The target was a PadR-family transcription regulator from Bacillota, or possibly just one domain of it. The site lay where a loop meets helices and a stretch of strand, offering both exposed backbone and hydrophobic side chains. The binder was a nanobody, numbered here sequentially along its chain.

Target sequence: MPREQFQNLTEPMYYILISLIEERCGVDIMASVEEISKGRVKVGPGTLYALLGRFEKEGIIRETEVVGRKRSYIITNKGLEILKDEYNRLILLVEDGKSFLGGYNNGIGK

Starting nanobody: QVQLVESGGGLVQPGRSLRLSCAASGYDANFNSAAWYRQAPGKQRELVASIIIDSFINYADSVKGRFTISRDNGKNTVYLQMNSLKPEDTAVYYCNVYLGKYWGQGTQVTVSS

Backbone model:
């Protein structure tokens, strides 16, 4: 059996990893998540740092060297693969739902 | 602030090649994400190619197999190798970095016999 894969990201996890395609400190991650999601997702400091710790332990992100008092993070290649796999999974979910919901929910995702 | 300068555009005949460069300079010019877009007159700007780090690469269907995006390790430069150019590739080509935070001013590519 292959090692358990980190395929099913929660919505906060998904946006946090997207925000970390570029290097960011914690405050900037929270701002970026809210901006990227158009206000739909807001992550508080407690949840953020718990998830950052988990992601770092799993090798999904790494801490960067930062001059000053702010710790910054960036996604790793492992994290990028997990993010890409989740994106593809979501595409499949949308495609599966189209024949049942597509005509009913026109304009969803605006 | 990051400044981007595109170069390498020009007038070429169909079937020929060009290589575009996008040089990033300034404070914090170390980016992980870069992309090339193009805009033909009267059309919306469209994605041509994107790269994250050096391994997650996407192309528009219209350029797959003909164009190659790459980056120079340690030099903050992004390239677009454009082979087998067609008249429909005529456009101003723009690079961006930092997920679209910074954009260059563009370089004209014209493919005409």
């Amino acid at each position: 059996m292959p090692r358990e894969q980190f395929q099913n990201l929660t919505e906060p996890m998904y946006y946090i990893l997207i925000s970390l395609i570029e290097e960011r400190c914690g405050v900037d991650i929270m701002a970026s998540v809210e901006e990227i999601s158009k206000g739909r997702v807001k992550v508080g400091p407690g949840t953020l740092y718990a998830l950052l710790g988990r992601f770092e332990k799993e090798g999904i992100i790494r801490e960067t060297e930062v001059v000053g008092r702010k710790r910054s993070y960036i996604i790793t290649n492992k994290g990028l693969e997990i993010l890409k796999d989740e994106y593809n999974r979501l595409i499949l979910l949308v495609e599966d739902g189209k024949s049942f919901l597509g005509g009913y929910n026109n304009g969803i995702g605006k | 602030q990051v400044q981007l300068v595109e170069s390498g555009g020009g007038l070429v005949q169909p079937g020929r090649s060009l290589r575009l460069s996008c040089a990033a300079s300034g404070y914090d010019a170390n980016f992980n994400s870069a992309a090339w877009y193009r805009q033909a007159p009267g059309k919306q700007r469209e994605l041509v190619a994107s790269i994250i780090i050096d391994s997650f690469i996407n192309y528009a269907d219209s350029v797959k197999g003909r164009f190659t995006i790459s980056r120079d390790n340690g030099k903050n430069t992004v390239y677009l190798q454009m082979n087998s150019l067609k008249p429909e590739d005529t456009a101003v080509y723009y690079c961006n970095v930092y997920l679209g935070k910074y954009w260059g001013q563009g370089t004209q590519v014209t493919v005409s016999s």

Every structure and binding outcome described here was computed rather than measured. Each mutant was built on the best design so far, called the reference, and compared with it.

In the starting model, the binder's N32 and S33 in CDR1 hydrogen-bonded to the target loop at I21 and E22, with Y98 and L99 of CDR3 alongside. In CDR2, I52 lay against the target's I21 and L80, I53 against L80, and F56 against K84.

The predicted affinity of the S33R mutant came out about even with the starting design, which remained the reference. Arginine kept the backbone hydrogen bond to the target's E22 but lost serine's additional one, and the binder's I53 slipped off L80. Despite the opposite charges, no salt bridge to E22 appeared.

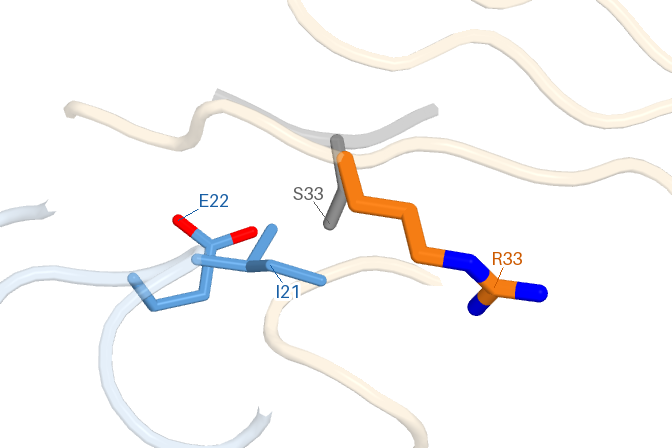
S33R beside target I21 and E22, with the old side chain in gray, the new one in orange and target residues in blue. Each close-up shows one of several predicted models, with close polar atoms joined by dashes; the text goes by what most predictions agree on, which may be fewer bonds.

Predicted affinity after F56W improved greatly. Phenylalanine had rested only on the target's K84, whereas tryptophan spread across L80, L83, K84 and Y87, and the binder's L99 also reached S19. The larger ring probably covered more of the helix's hydrophobic face, including the aliphatic stem of the lysine. This mutant became the reference.

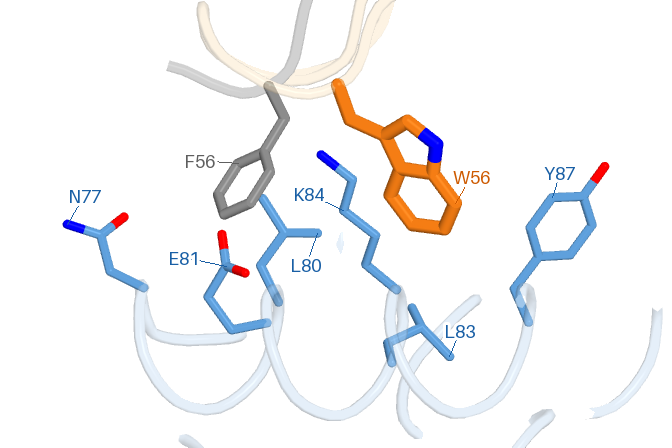
F56W with target L80, L83, K84 and Y87.

With N30T and I53M together, modelled binding improved, and both were carried forward. Binder position 30 made no stable contact either way. Isoleucine at 53 had only grazed the target's L80, while the longer, more flexible methionine settled against both I75 and L80. That was a plausible source of the gain, although neither substitution was tested alone.

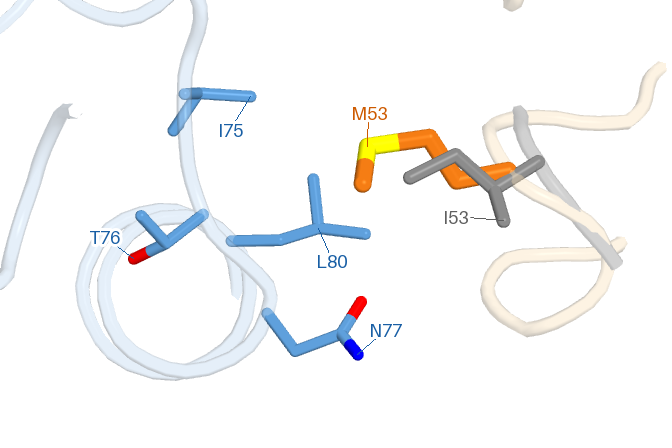
I53M near target I75, N77 and L80.

In this binder, S33Q with Y98G did not appreciably alter predicted binding, so the reference stood. Glutamine kept only the backbone hydrogen bond to the target's E22. Glycine gave up tyrosine's packing against E22 and its hydrogen bond to the E23 backbone. Meanwhile, the binder's F31 closed onto E22 and M53 traded I75 for N77, so gains may have offset losses.

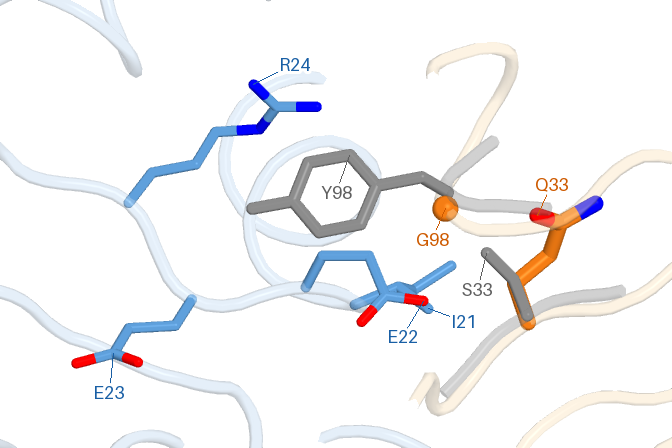
S33Q and Y98G beside target I21, E22, E23 and R24.

Swapped into the reference, I52V and L99T impaired predicted binding and were dropped. Valine retained isoleucine's contacts with the target's I21 and L80. Leucine at 99 had nestled against S19, I21 and E22, but the smaller, more polar threonine merely brushed R24, making it the likelier cause.

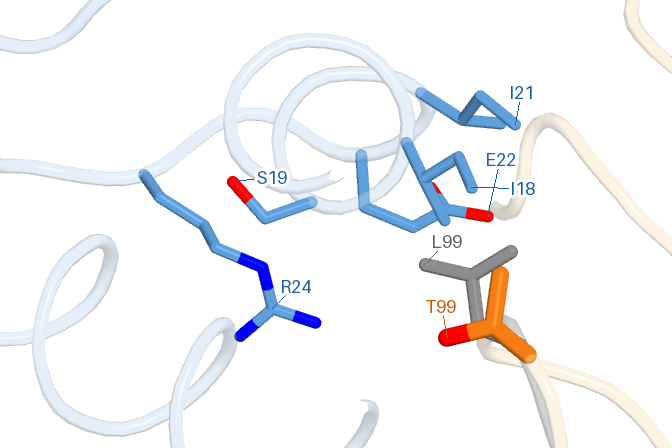
L99T with target S19, I21, E22 and R24.

The mutant carrying F31Y and N32M came out behind the reference in computed affinity. Either ring at 31 only skimmed the target's E22. Methionine at 32 kept the backbone hydrogen bond to E22, but lost asparagine's packing against I21 and its hydrogen bond to that residue's backbone, which a nonpolar side chain cannot supply. The binder's M53 also left I75.

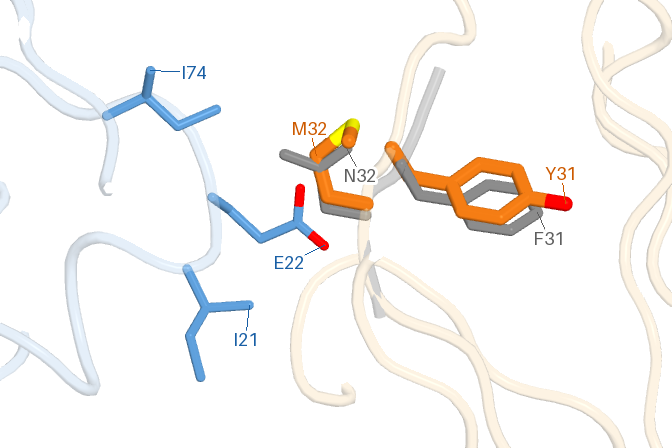
N32M and F31Y near target I21, E22 and I74.

Predicted affinity after F31L, I52W, S55F and L99F was sharply reduced, and the nanobody could no longer be placed reliably. Large rings had replaced the binder's I52 and L99, which both met the target's I21, and S55, which lay near L80 and K84. Crowding was possible, but no single substitution could be blamed.

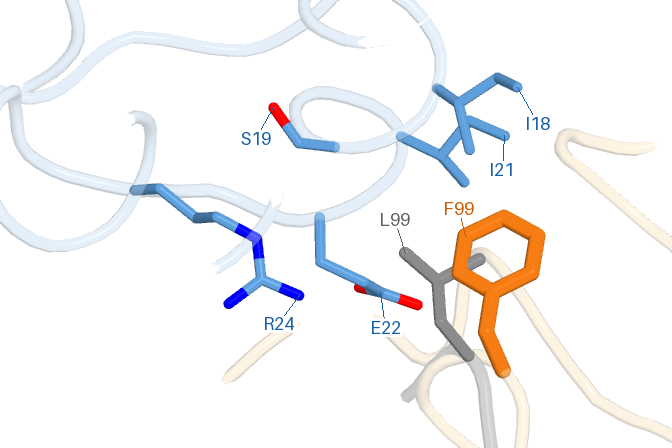
L99F near target S19, I21 and E22, with the mutant laid onto the earlier design's pose.

For F31V with W56Y, modelled binding deteriorated severely, leaving no trustworthy arrangement of the complex. The binder's F31 had been marginal, while W56 had spanned the target helix from L80 to Y87. Tyrosine's smaller ring and polar hydroxyl may have suited that surface poorly, though a contribution from F31V could not be excluded.

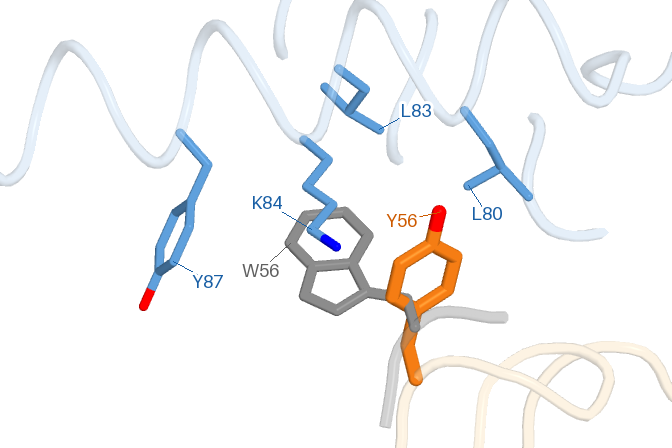
W56Y with target L80, L83, K84 and Y87.

The combination of S33Q, A34H, N58I and Y98G boosted predicted binding and became the reference. As before, Q33 and G98 shed hydrogen bonds while the binder's F31 moved against the target's E22. Because that pair had been neutral, the gain seemed to need A34H, N58I or both. Yet H34 made no lasting contact and I58 only grazed the target's Y87, so the contacts explained little.

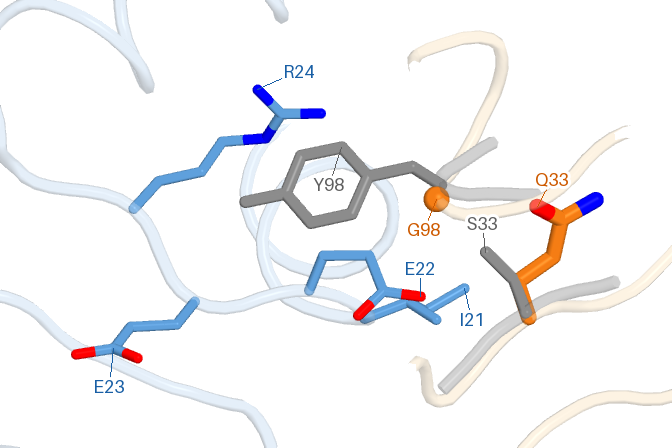
S33Q and Y98G near target I21, E22, E23 and R24.

Introducing Q33S and M53L severely impaired predicted binding. Serine kept the backbone hydrogen bond to the target's E22 without regaining its former extra one. Leucine at 53 still met L80 but fell short of I75. Methionine's reach may have mattered, although an earlier mutant had lost the I75 contact without a net penalty.

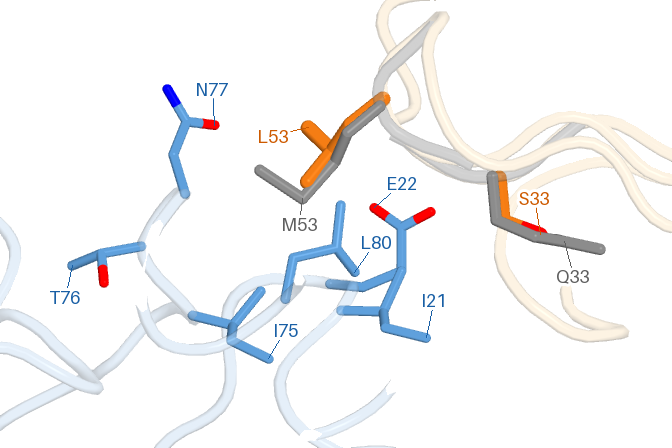
M53L and Q33S with target I21, E22, I75 and L80.

The W56E mutant came out far behind the reference in predicted affinity, with no dependable binding position. Glutamate might in principle have paired with the target's K84, but it removed the broad ring that had also covered L80, L83 and Y87. This lone substitution suggested that the patch rewarded hydrophobic coverage over complementary charge.

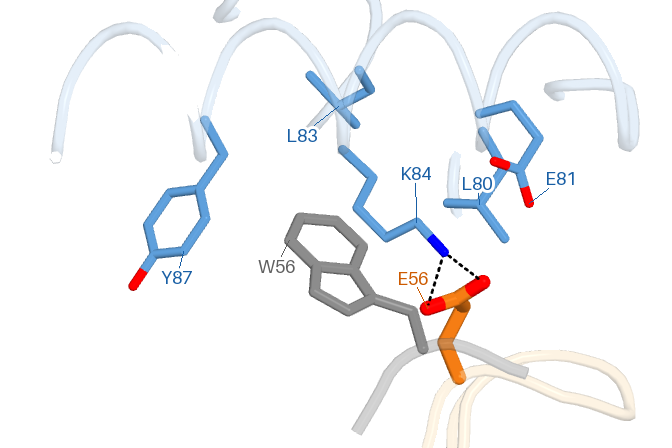
W56E with target L80, L83, K84 and Y87.

Computed affinity after I58Y and L99D dropped steeply, and the model of the complex became uncertain. The binder's L99 had leaned on the target's E22, so aspartate would have put a negative charge beside another. Tyrosine also added bulk at 58, near the target's Y87. Either could have been responsible.

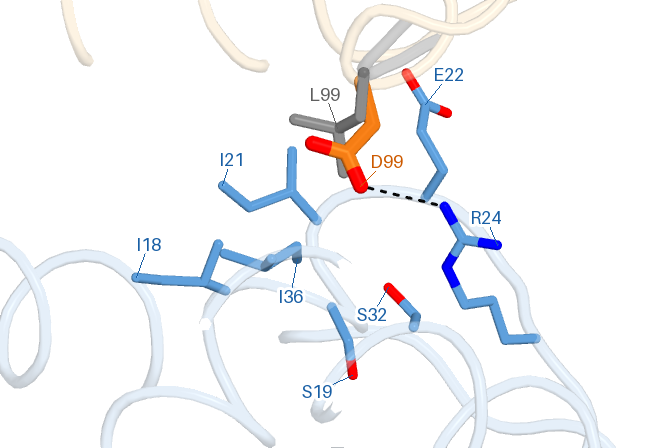
L99D near target I21, E22 and R24.

With N32Y, Q33A, S55I and L99H, predicted binding deteriorated heavily, and no reliable placement emerged. Tyrosine removed the amide that had bonded to the target's I21 backbone, and histidine replaced the leucine against E22. The effects of these and the other two substitutions could not be separated.

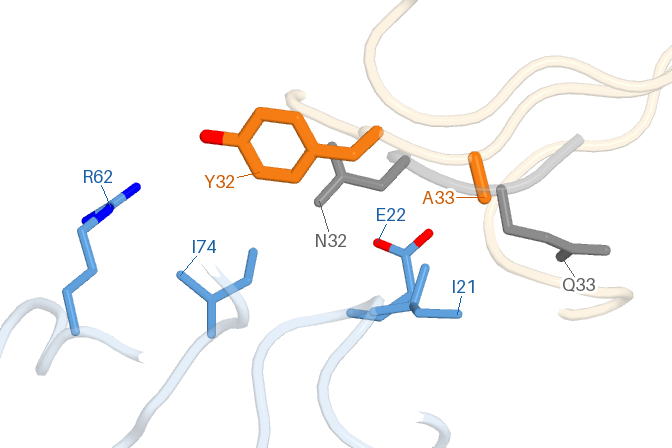
N32Y and Q33A near target I21, E22 and I74.

In this binder, N32R with I52F greatly reduced modelled binding and left the nanobody's position unresolved. Both original residues had fitted against the target's I21. Both replacements were larger, so they may have crowded that residue and disrupted the hydrogen bond to its backbone.

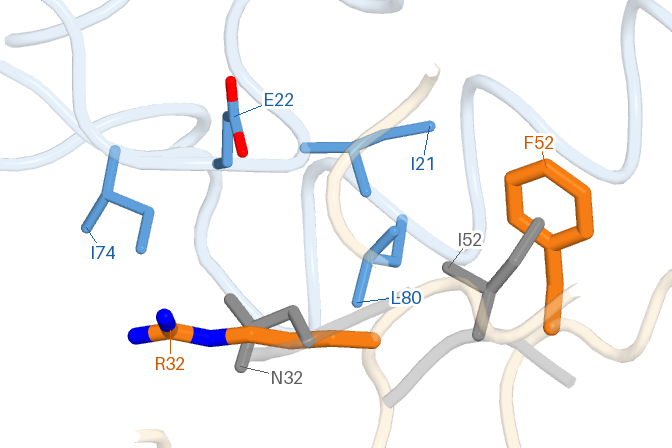
N32R and I52F with target I21, E22, I74 and L80.

Swapped in together, F31K, Q33Y, M53R and W56I badly impaired predicted binding, again without a credible model of the complex. Charged side chains replaced the binder's F31, which had rested on the target's E22, and M53, which had met the hydrophobic I75 and L80. The large ring at 56 was also gone, leaving several possible causes.

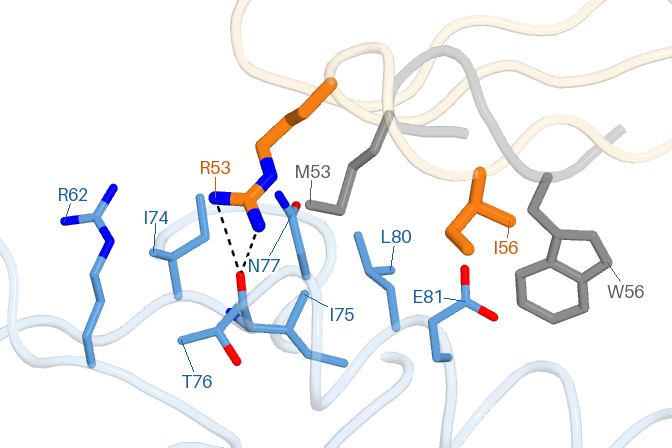
M53R and W56I near target I75, N77 and L80.

The N32D mutant came out behind the reference in predicted affinity. Aspartate, nearly the same shape as asparagine, still lay against the target's I21 and kept the backbone hydrogen bond to E22. However, it lost the bond to the I21 backbone and brought a negative charge close to E22. The missing amide donor and the repulsion probably both counted.

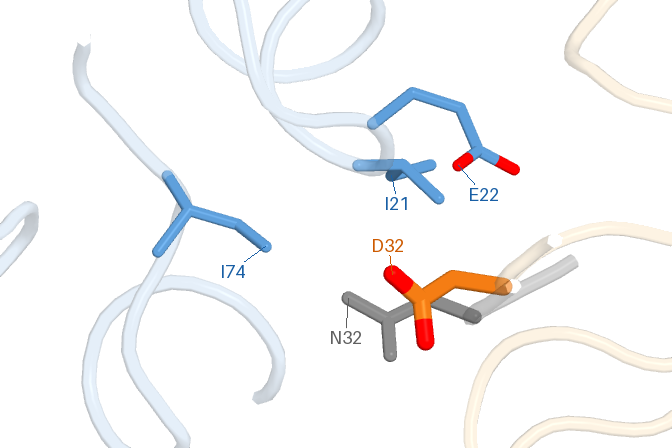
N32D beside target I21, E22 and I74.

Modelled affinity after W56F and G98Y was much reduced. Phenylalanine held the target's L80, K84 and Y87 but missed L83. Tyrosine at 98 returned to E22, while the binder's F31 lost E22 and M53 lost I75. The result agreed with the earlier advantage of tryptophan over phenylalanine, although G98Y may have contributed.

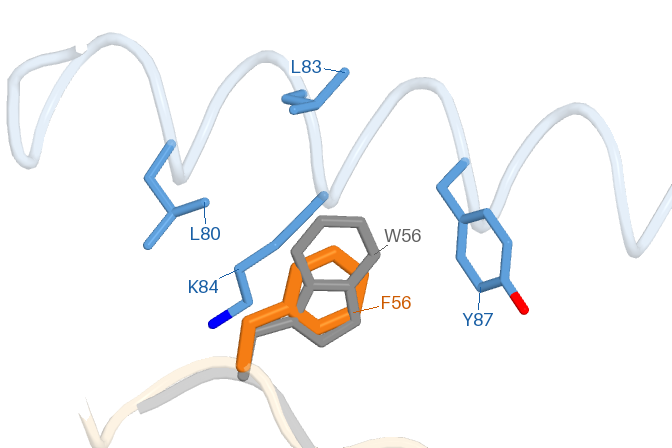
W56F with target L80, L83, K84 and Y87.

For I52L, predicted binding deteriorated sharply. Leucine still touched the target's I21, but the neighboring binder residue M53 lost I75. The contacts did not fully explain so large a drop; isoleucine's branching close to the backbone may have helped position CDR2.

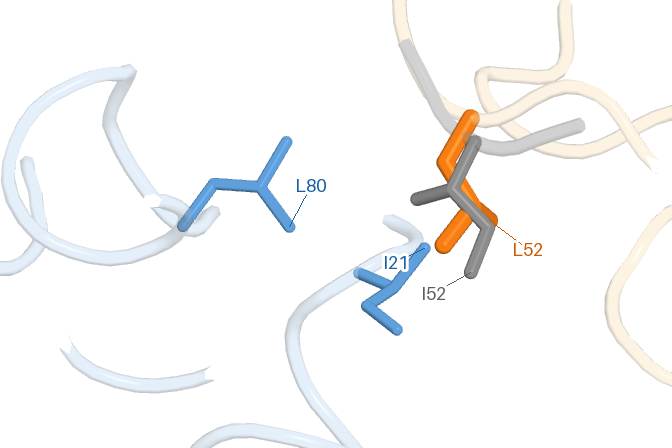
I52L with target I21 and L80.

The best design overall therefore carried N30T, S33Q, A34H, I53M, F56W, N58I and Y98G. It was predicted to bind far better than the starting nanobody, with a confidently modelled interface.

Final nanobody: QVQLVESGGGLVQPGRSLRLSCAASGYDATFNQHAWYRQAPGKQRELVASIIMDSWIIYADSVKGRFTISRDNGKNTVYLQMNSLKPEDTAVYYCNVGLGKYWGQGTQVTVSS

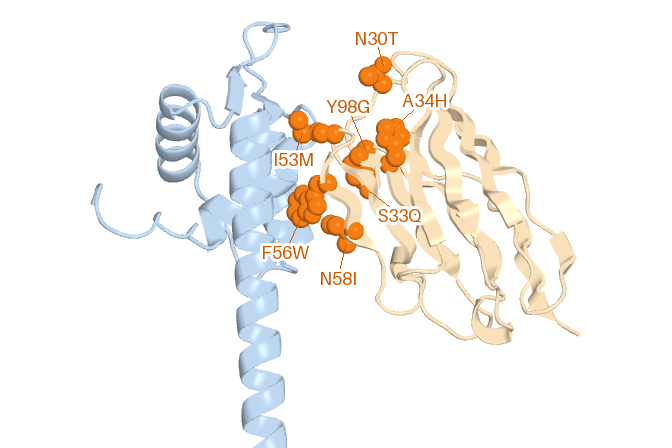
The whole final complex, with the target in pale blue, the binder in pale orange and side chains that differ from the start as orange spheres.

Against this target, the predictions favored broad hydrophobic coverage of the helix together with hydrogen bonds to the loop backbone. The clearest preference was tryptophan at binder position 56, across the target's L80, L83, K84 and Y87. They also favored asparagine at 32 as a neutral hydrogen-bond partner for the I21 backbone and isoleucine at 52 against I21. With less certainty, they favored methionine at 53 reaching I75 and L80, and leucine at 99 beside E22, where F31 also rested. Position 33 bonded to E22 through its backbone and accepted several side chains, while 98 could do without one. The predictions argued against a smaller or charged residue at 56, acidic residues near the target's E22, and extra bulk around its I21, where even exchanging the binder's isoleucine for leucine was costly.